User: The target is the J domain of the chaperone protein DnaJ from Buchnera aphidicola subsp. Cinara cedri, and the binder is a nanobody.

Target sequence: DYYTTLNISNTASQLDIKRAYKKLAIKYHPDRNQGNKTAEEKFKKIKQAYEILSDTKKRNLYDQYG

Starting nanobody: DVQLVESGGGLVQPGGSLRLSCAASGFTFRYYSLGWFRQAPGKEREFIGAIKAGGGTAFYAVSEKGRFTISRDNSKNTLYLQMNSLRPEDTAVYYCAASVVSTSEAPGYLYWGQGTLVTVSS

This is the structural model for those sequences.
Amino acid sequence: DYYTTLNISNTASQLDIKRAYKKLAIKYHPDRNQGNKTAEEKFKKIKQAYEILSDTKKRNLYDQYG
Amino acid sequence: DVQLVESGGGLVQPGGSLRLSCAASGFTFRYYSLGWFRQAPGKEREFIGAIKAGGGTAFYAVSEKGRFTISRDNSKNTLYLQMNSLRPEDTAVYYCAASVVSTSEAPGYLYWGQGTLVTVSS
Repeated sequence: DYYTTLNISNTASQLDIKRAYKKLAIKYHPDRNQGNKTAEEKFKKIKQAYEILSDTKKRNLYDQYG
Repeated sequence: DVQLVESGGGLVQPGGSLRLSCAASGFTFRYYSLGWFRQAPGKEREFIGAIKAGGGTAFYAVSEKGRFTISRDNSKNTLYLQMNSLRPEDTAVYYCAASVVSTSEAPGYLYWGQGTLVTVSS
């Protein structure tokens, strides 16, 4: 669930989504977590969630059919 | 620039097998679910099956009865459809499609290929 991945409500605004992404991306960024495979996987999941939820058309499809 | 390009279609005899490929570009392939549809002349577009994002599990329309297998190779950005025990009624244009969710509903898909023709005839 992409909303759970970003620790936000499914009613979150686009601004909330962007803020949540930035916070998590800093926390799990490879520069701060070198050699940590768990952090690397979380970073990938965070980027995936943001790509989908930050695009209104993709988000609408996700919400409607997911 | 998103592209989905089907290939592998052609003429095959009844009872034969055919493997279709769908090459994808312009998006992060592993983030997307992928589906196969087909459209026979004069008929509505029909869902064949889909495979979930990531290393995803496939699911199929009930009407296919296990003759078709969907797989994906994320390292090659390619979706496959293996078709066995082909029948004349399988003659159709086969389309691949991509979306952020896996669904049997055509309107749920963002990107579509141009299709590849499969003709099953003696």

Where is the binding site?

Advisor: It is a mostly helical surface toward the domain's C-terminal end, mixing charged and hydrophobic side chains. All structures and binding outcomes here are computed predictions, not measurements. Numbering runs sequentially along each chain, without an antibody scheme.

User: The binder's Val100, in CDR3, rests against target Ile52, Lys58 and Tyr62. Can you help me understand how valine 100 to aspartate affects recognition?

Advisor: Predicted recognition suffers, so the starting design remains the incumbent, the best so far. The variant cannot be placed reliably on the target. A carboxylate probably pays too much to shed its water among these largely nonpolar contacts.

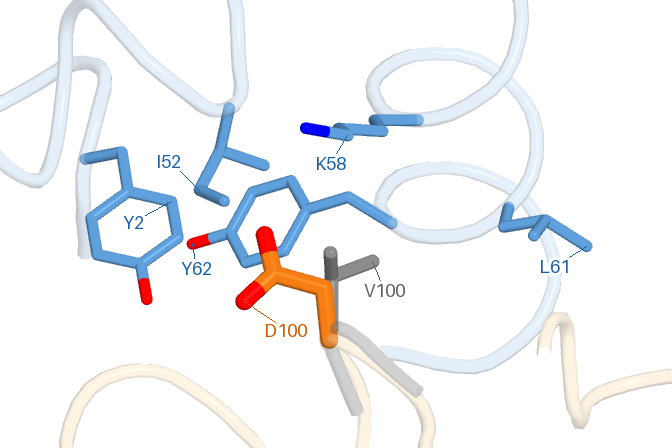
Valine 100 to aspartate, overlaid on the earlier pose, with the old side chain gray, the new one orange, and target Ile52, Lys58, Leu61 and Tyr62 blue. Throughout, dashed lines are the polar contacts of just the one model drawn; the text goes by what most predictions agree on, which may be fewer bonds.

User: Glu105, in CDR3, lies against target Tyr65. Is glutamate 105 to lysine enhancing, neutral or detrimental for affinity?

Advisor: Enhancing, by prediction, and this design becomes the incumbent. Lys105 still meets Tyr65, although binder Thr103 loses its contact with that ring. The contacts don't explain the gain; removing a negative charge may help.

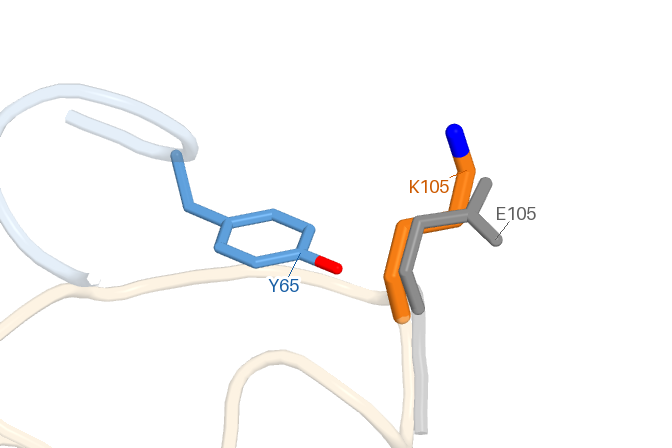
Glutamate 105 to lysine, beside target Tyr65.

User: Pro107, in CDR3, only grazes target Leu61 and Tyr65. After proline 107 to phenylalanine, does binding go down?

Advisor: Yes, predicted binding falls steeply, and the incumbent stays. No dependable pose emerges. Proline restricts the backbone, so it may shape the loop despite touching little, or phenylalanine may simply be too bulky.

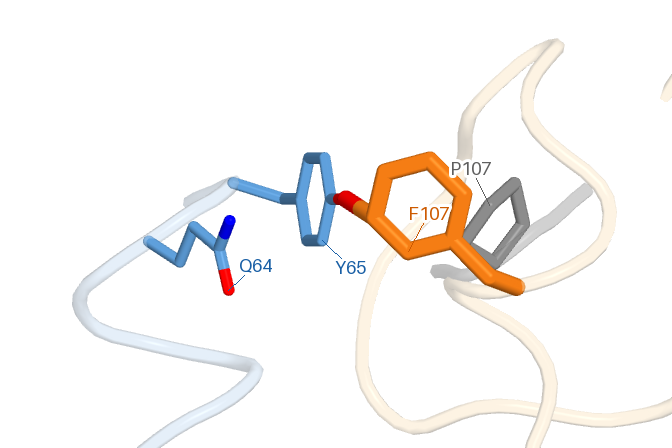
Proline 107 to phenylalanine, with target Gln64 and Tyr65.

User: Neighbouring Gly108 also just brushes target Leu61 and Tyr65. Say what glycine 108 to alanine does to the interaction.

Advisor: It tightens the modelled interaction, and the mutation is carried forward. Ala108 settles against Tyr65, and binder Tyr32 gains contact with target Ile52. The added methyl probably fills a small gap and may steady the loop.

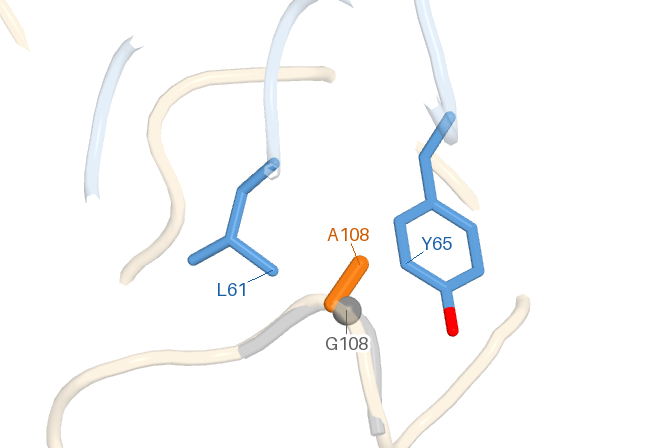
Glycine 108 to alanine, with target Leu61 and Tyr65.

User: Tyr111, at the end of CDR3, has only marginal contact with target Lys58. Does tyrosine 111 to asparagine make a better binder?

Advisor: No, it is predicted to be about the same, so the incumbent keeps tyrosine. Asn111 makes no lasting target contact, while binder Tyr32 gains packing against Lys58. The ring at 111 seems to contribute little.

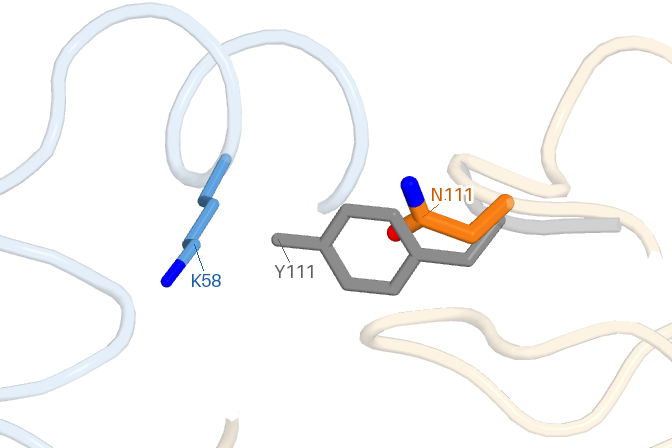
Tyrosine 111 to asparagine, near target Lys58.

User: Arg30, in CDR1, has no consistent contact with the target. Summarise the binding consequence of arginine 30 to serine.

Advisor: Enhanced binding is predicted, making this the incumbent. Ser30 only skims target Gln48, which hardly accounts for the improvement. Losing a long, charged side chain might help CDR1 settle against the target.

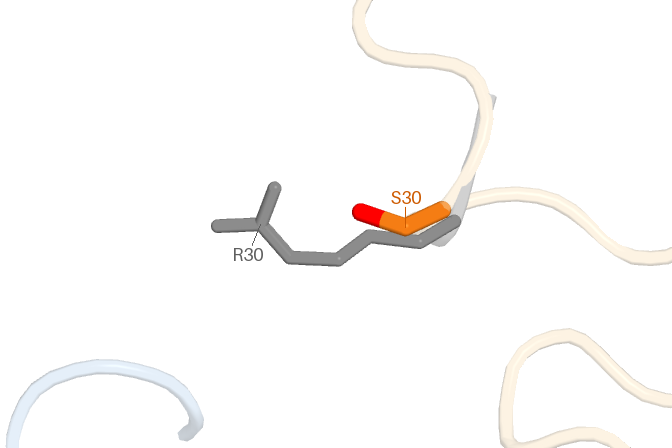
Arginine 30 to serine, with no target residue near enough to draw.

User: The binder's Lys105 leans on target Tyr65. How does lysine 105 to alanine affect recognition?

Advisor: Computed recognition looks essentially the same, and lysine stays. Alanine also reaches Tyr65. This suggests that the earlier gain comes from removing glutamate, with little owed to lysine's length or positive charge.

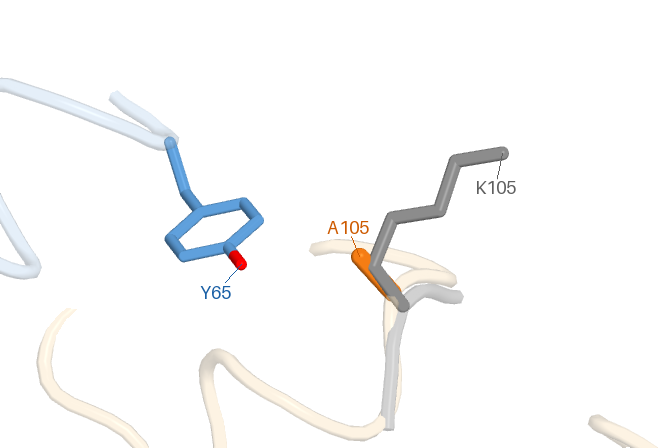
Lysine 105 to alanine, beside target Tyr65.

User: The binder's Ala108 sits against target Tyr65. How would you classify the effect of alanine 108 to valine on affinity?

Advisor: Strongly detrimental in the prediction, so alanine is retained. Valine still touches Tyr65, so the contacts alone don't explain the drop. Its side chain branches close to the backbone and may crowd a tight space or strain the loop.

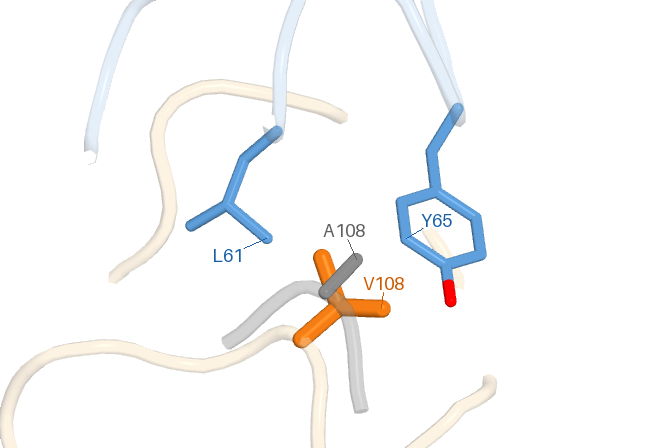
Alanine 108 to valine, with target Leu61 and Tyr65.

User: At that same contact with target Tyr65, does binding go down after alanine 108 to tryptophan?

Advisor: Yes, expected binding drops sharply, and the incumbent stands. This design has no convincing bound arrangement. The large indole probably cannot fit where a methyl does.

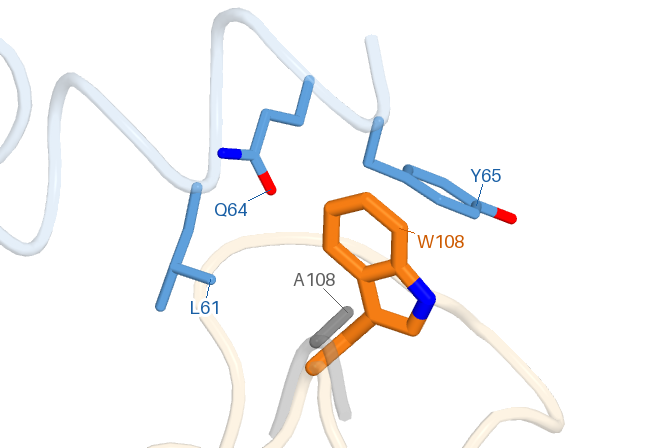
Alanine 108 to tryptophan, with target Leu61, Gln64 and Tyr65.

User: In the incumbent, Val100 nestles among target Ile52, Lys58, Leu61 and Tyr62. What does valine 100 to glycine do to the interaction?

Advisor: It loosens the predicted interaction, so valine stays. Gly100 makes a backbone hydrogen bond to target Tyr2, and binder Tyr32 gains packing against target Glu51, but valine's contacts disappear. The new interactions apparently cannot replace a filled hydrophobic pocket.

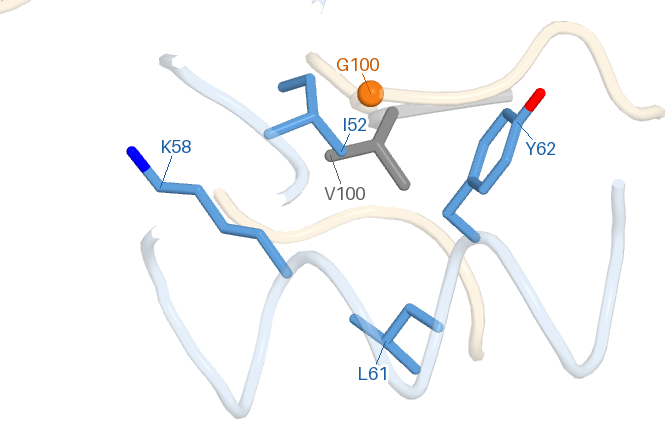
Valine 100 to glycine, among target Ile52, Lys58, Leu61 and Tyr62.

User: Tyr32, in CDR1, hydrogen bonds to target Glu51 and Lys58 and lies against Ile52 and Lys58. Does tyrosine 32 to glutamate improve the binder?

Advisor: No, it is predicted to be a far worse one, and tyrosine is kept. No trustworthy pose is found. Glutamate lacks the ring's packing surface and would bring a negative charge near Glu51, which probably repels it.

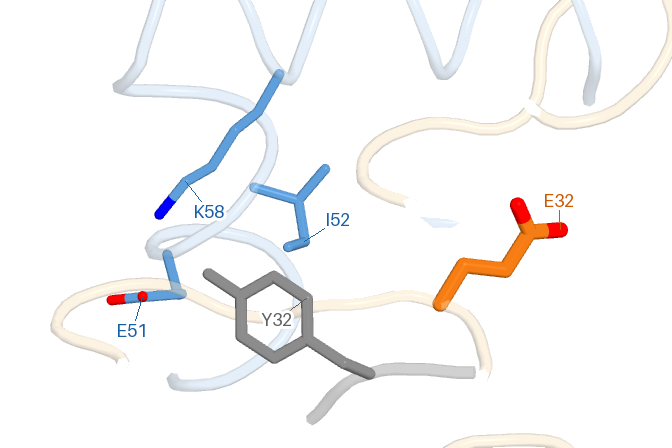
Tyrosine 32 to glutamate, overlaid on the earlier pose, with target Glu51, Ile52 and Lys58.

User: The methyl of binder Ala108 touches target Tyr65. Summarise the consequence of the reversion, alanine 108 to glycine.

Advisor: Reduced binding is predicted, so the incumbent holds. Glycine makes only glancing contact with target Leu61 and Tyr65. Binder Tyr32 also loses target Ile52, and binder Leu110 loses target Lys58, suggesting that one methyl helps seat the wider interface.

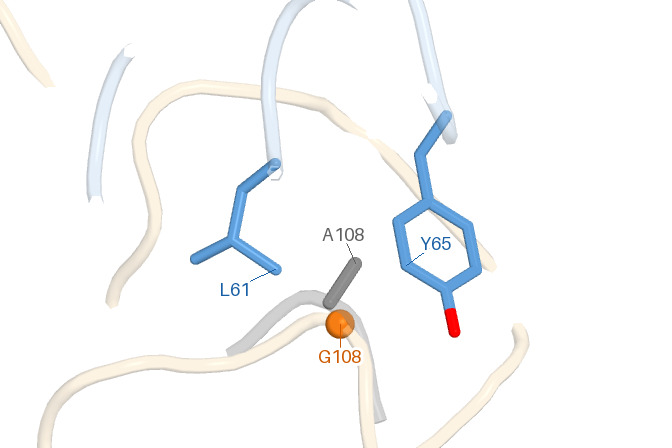
Alanine 108 to glycine, with target Leu61 and Tyr65.

User: Back to binder Val100, surrounded by target Ile52, Lys58, Leu61 and Tyr62. I wonder how valine 100 to tyrosine affects recognition.

Advisor: Modelled recognition suffers badly, and valine remains. The variant's placement is uncertain, but tyrosine is probably too large. Taken with aspartate and glycine, it points to a pocket suited to a compact, nonpolar side chain.

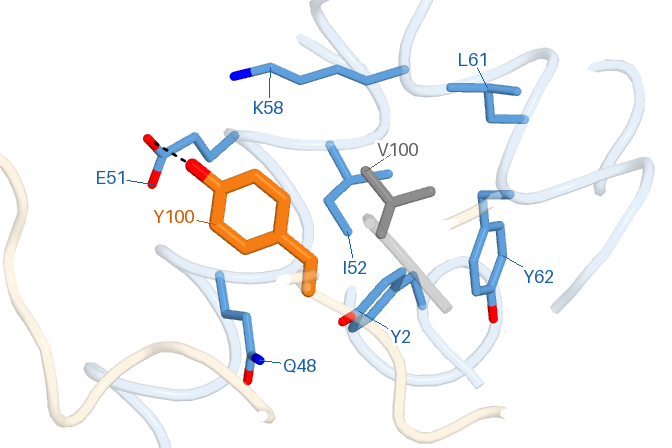
Valine 100 to tyrosine, with target residues including Tyr2, Ile52, Lys58 and Tyr62.

User: Tyr31, in CDR1, contacts target Lys47, Gln48 and Glu51, with a backbone hydrogen bond to Gln48. Classify the effect of tyrosine 31 to histidine on affinity.

Advisor: Detrimental, as computed, so the mutation is dropped. Histidine keeps those contacts and adds a hydrogen bond to Glu51, which binder Tyr32 now also presses against. The contacts don't explain the loss. Perhaps tyrosine's broader ring is worth more than a hydrogen bond that must compete with water.

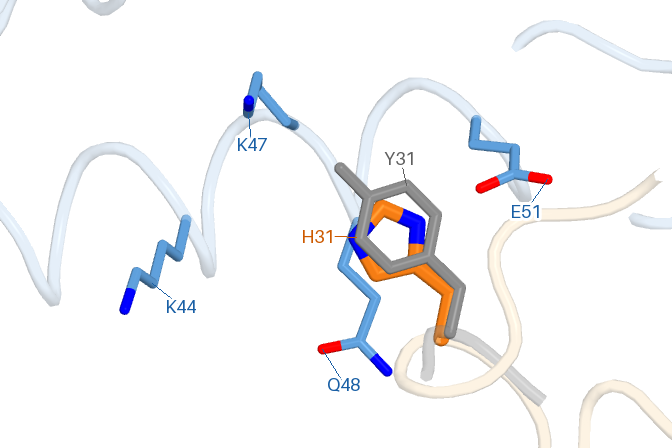
Tyrosine 31 to histidine, with target Lys44, Lys47, Gln48 and Glu51.

User: The binder's Tyr32 has its hydrogen bonds to target Glu51 and Lys58, plus packing against Ile52 and Lys58. Does binding fall after tyrosine 32 to glutamine?

Advisor: Yes, predicted binding falls a long way, leaving the incumbent in place. No reliable complex emerges. Glutamine is neutral and can hydrogen bond, so charge is unlikely to be glutamate's only problem here. The ring and its reach seem to matter.

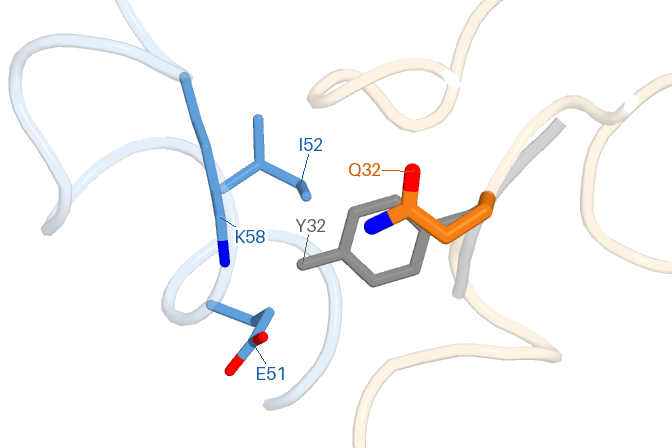
Tyrosine 32 to glutamine, overlaid on the earlier pose, with target Glu51, Ile52 and Lys58.

User: Val101, in CDR3, fits against target Tyr62, Tyr65 and Gly66. Say what valine 101 to leucine does to the interaction.

Advisor: It loosens the computed interaction, and valine is kept. Leucine retains only the Tyr65 contact. Both side chains are hydrophobic, so shape is the likely cause: leucine is longer and branches farther from the backbone.

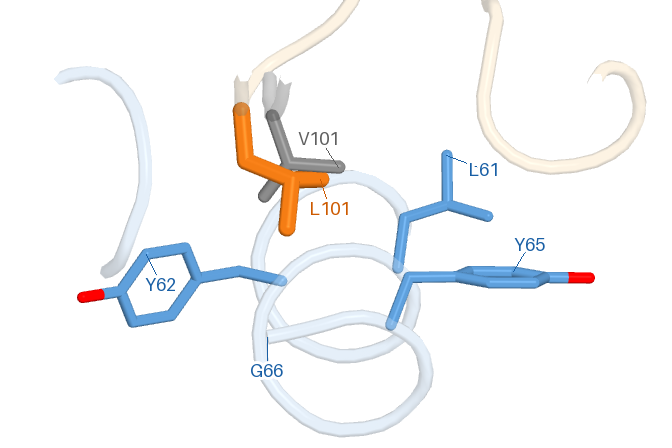
Valine 101 to leucine, with target Leu61, Tyr62, Tyr65 and Gly66.

User: Starting from those same valine contacts with target Tyr62, Tyr65 and Gly66, does valine 101 to phenylalanine make a better binder?

Advisor: No, a much worse one is predicted, and the incumbent is unchanged. The design has no well-defined pose. Nearby tyrosines could in principle stack with a ring, but there is probably too little room.

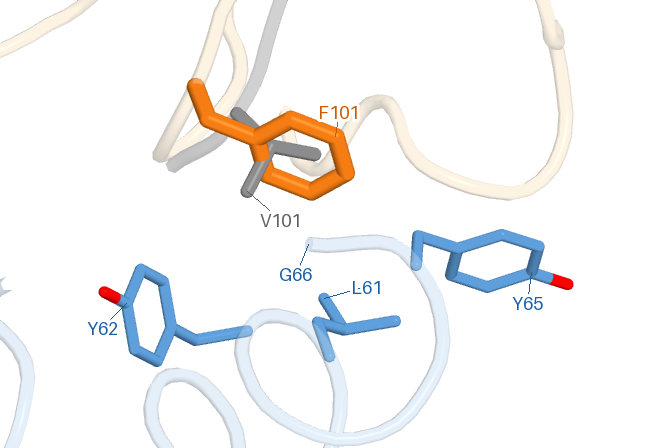
Valine 101 to phenylalanine, with target Leu61, Tyr62, Tyr65 and Gly66.

User: The binder's Pro107 still lightly touches target Leu61 and Tyr65. Summarise the consequence of proline 107 to phenylalanine, now that the binder carries Ala108 and Ser30.

Advisor: Greatly reduced binding is predicted, so proline stays. This time Phe107 is placed against Tyr65, but binder Val101 loses target Gly66 and binder Lys105 loses Tyr65. The ring seems to make its own contact at the expense of the surrounding loop.

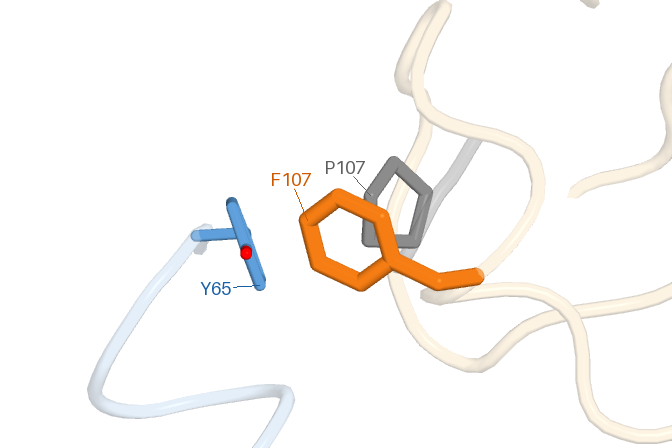
Proline 107 to phenylalanine, beside target Tyr65.

User: Which design is best overall?

Advisor: It is the incumbent combining glutamate 105 to lysine, glycine 108 to alanine and arginine 30 to serine. Its predicted binding is far better than the starting design's, with moderate confidence in the modelled interface.

Its sequence is: DVQLVESGGGLVQPGGSLRLSCAASGFTFSYYSLGWFRQAPGKEREFIGAIKAGGGTAFYAVSEKGRFTISRDNSKNTLYLQMNSLRPEDTAVYYCAASVVSTSKAPAYLYWGQGTLVTVSS

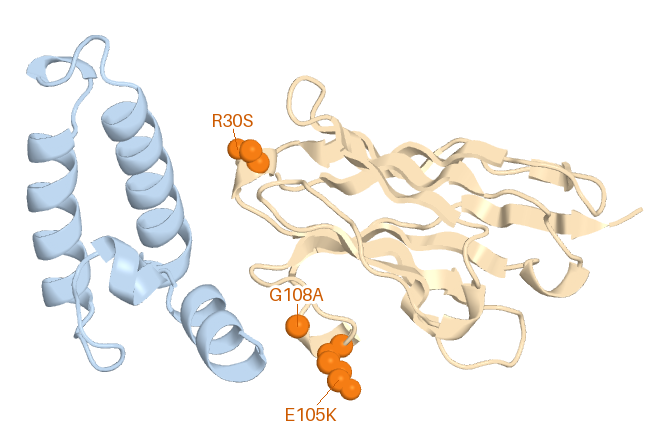
The whole final complex, with the target pale blue, the binder pale orange and the side chains that differ from the start as orange spheres.

User: What does this target want from a binder?

Advisor: The predictions favor two tyrosines in CDR1. Tyr31 covers target Lys47, Gln48 and Glu51, while Tyr32 combines packing against target Ile52 with hydrogen bonds to Glu51 and Lys58. Nearby, serine is preferred to arginine at binder position 30.

In CDR3, they favor compact hydrophobic side chains: Val100 among target Ile52, Lys58, Leu61 and Tyr62; Val101 against target Tyr62, Tyr65 and Gly66; and Ala108 against target Tyr65. Binder Leu110 adds contacts with target Lys57, Lys58 and Leu61, though no mutation tests it. Binder position 105 accepts lysine or alanine, and 111 tolerates asparagine.

They argue against acidic residues at binder positions 32, 100 and 105, histidine at 31, glutamine at 32 and phenylalanine in place of Pro107. Size appears decisive in CDR3: avoid glycine at 100 and 108, and avoid extra bulk at 100, 101 and 108.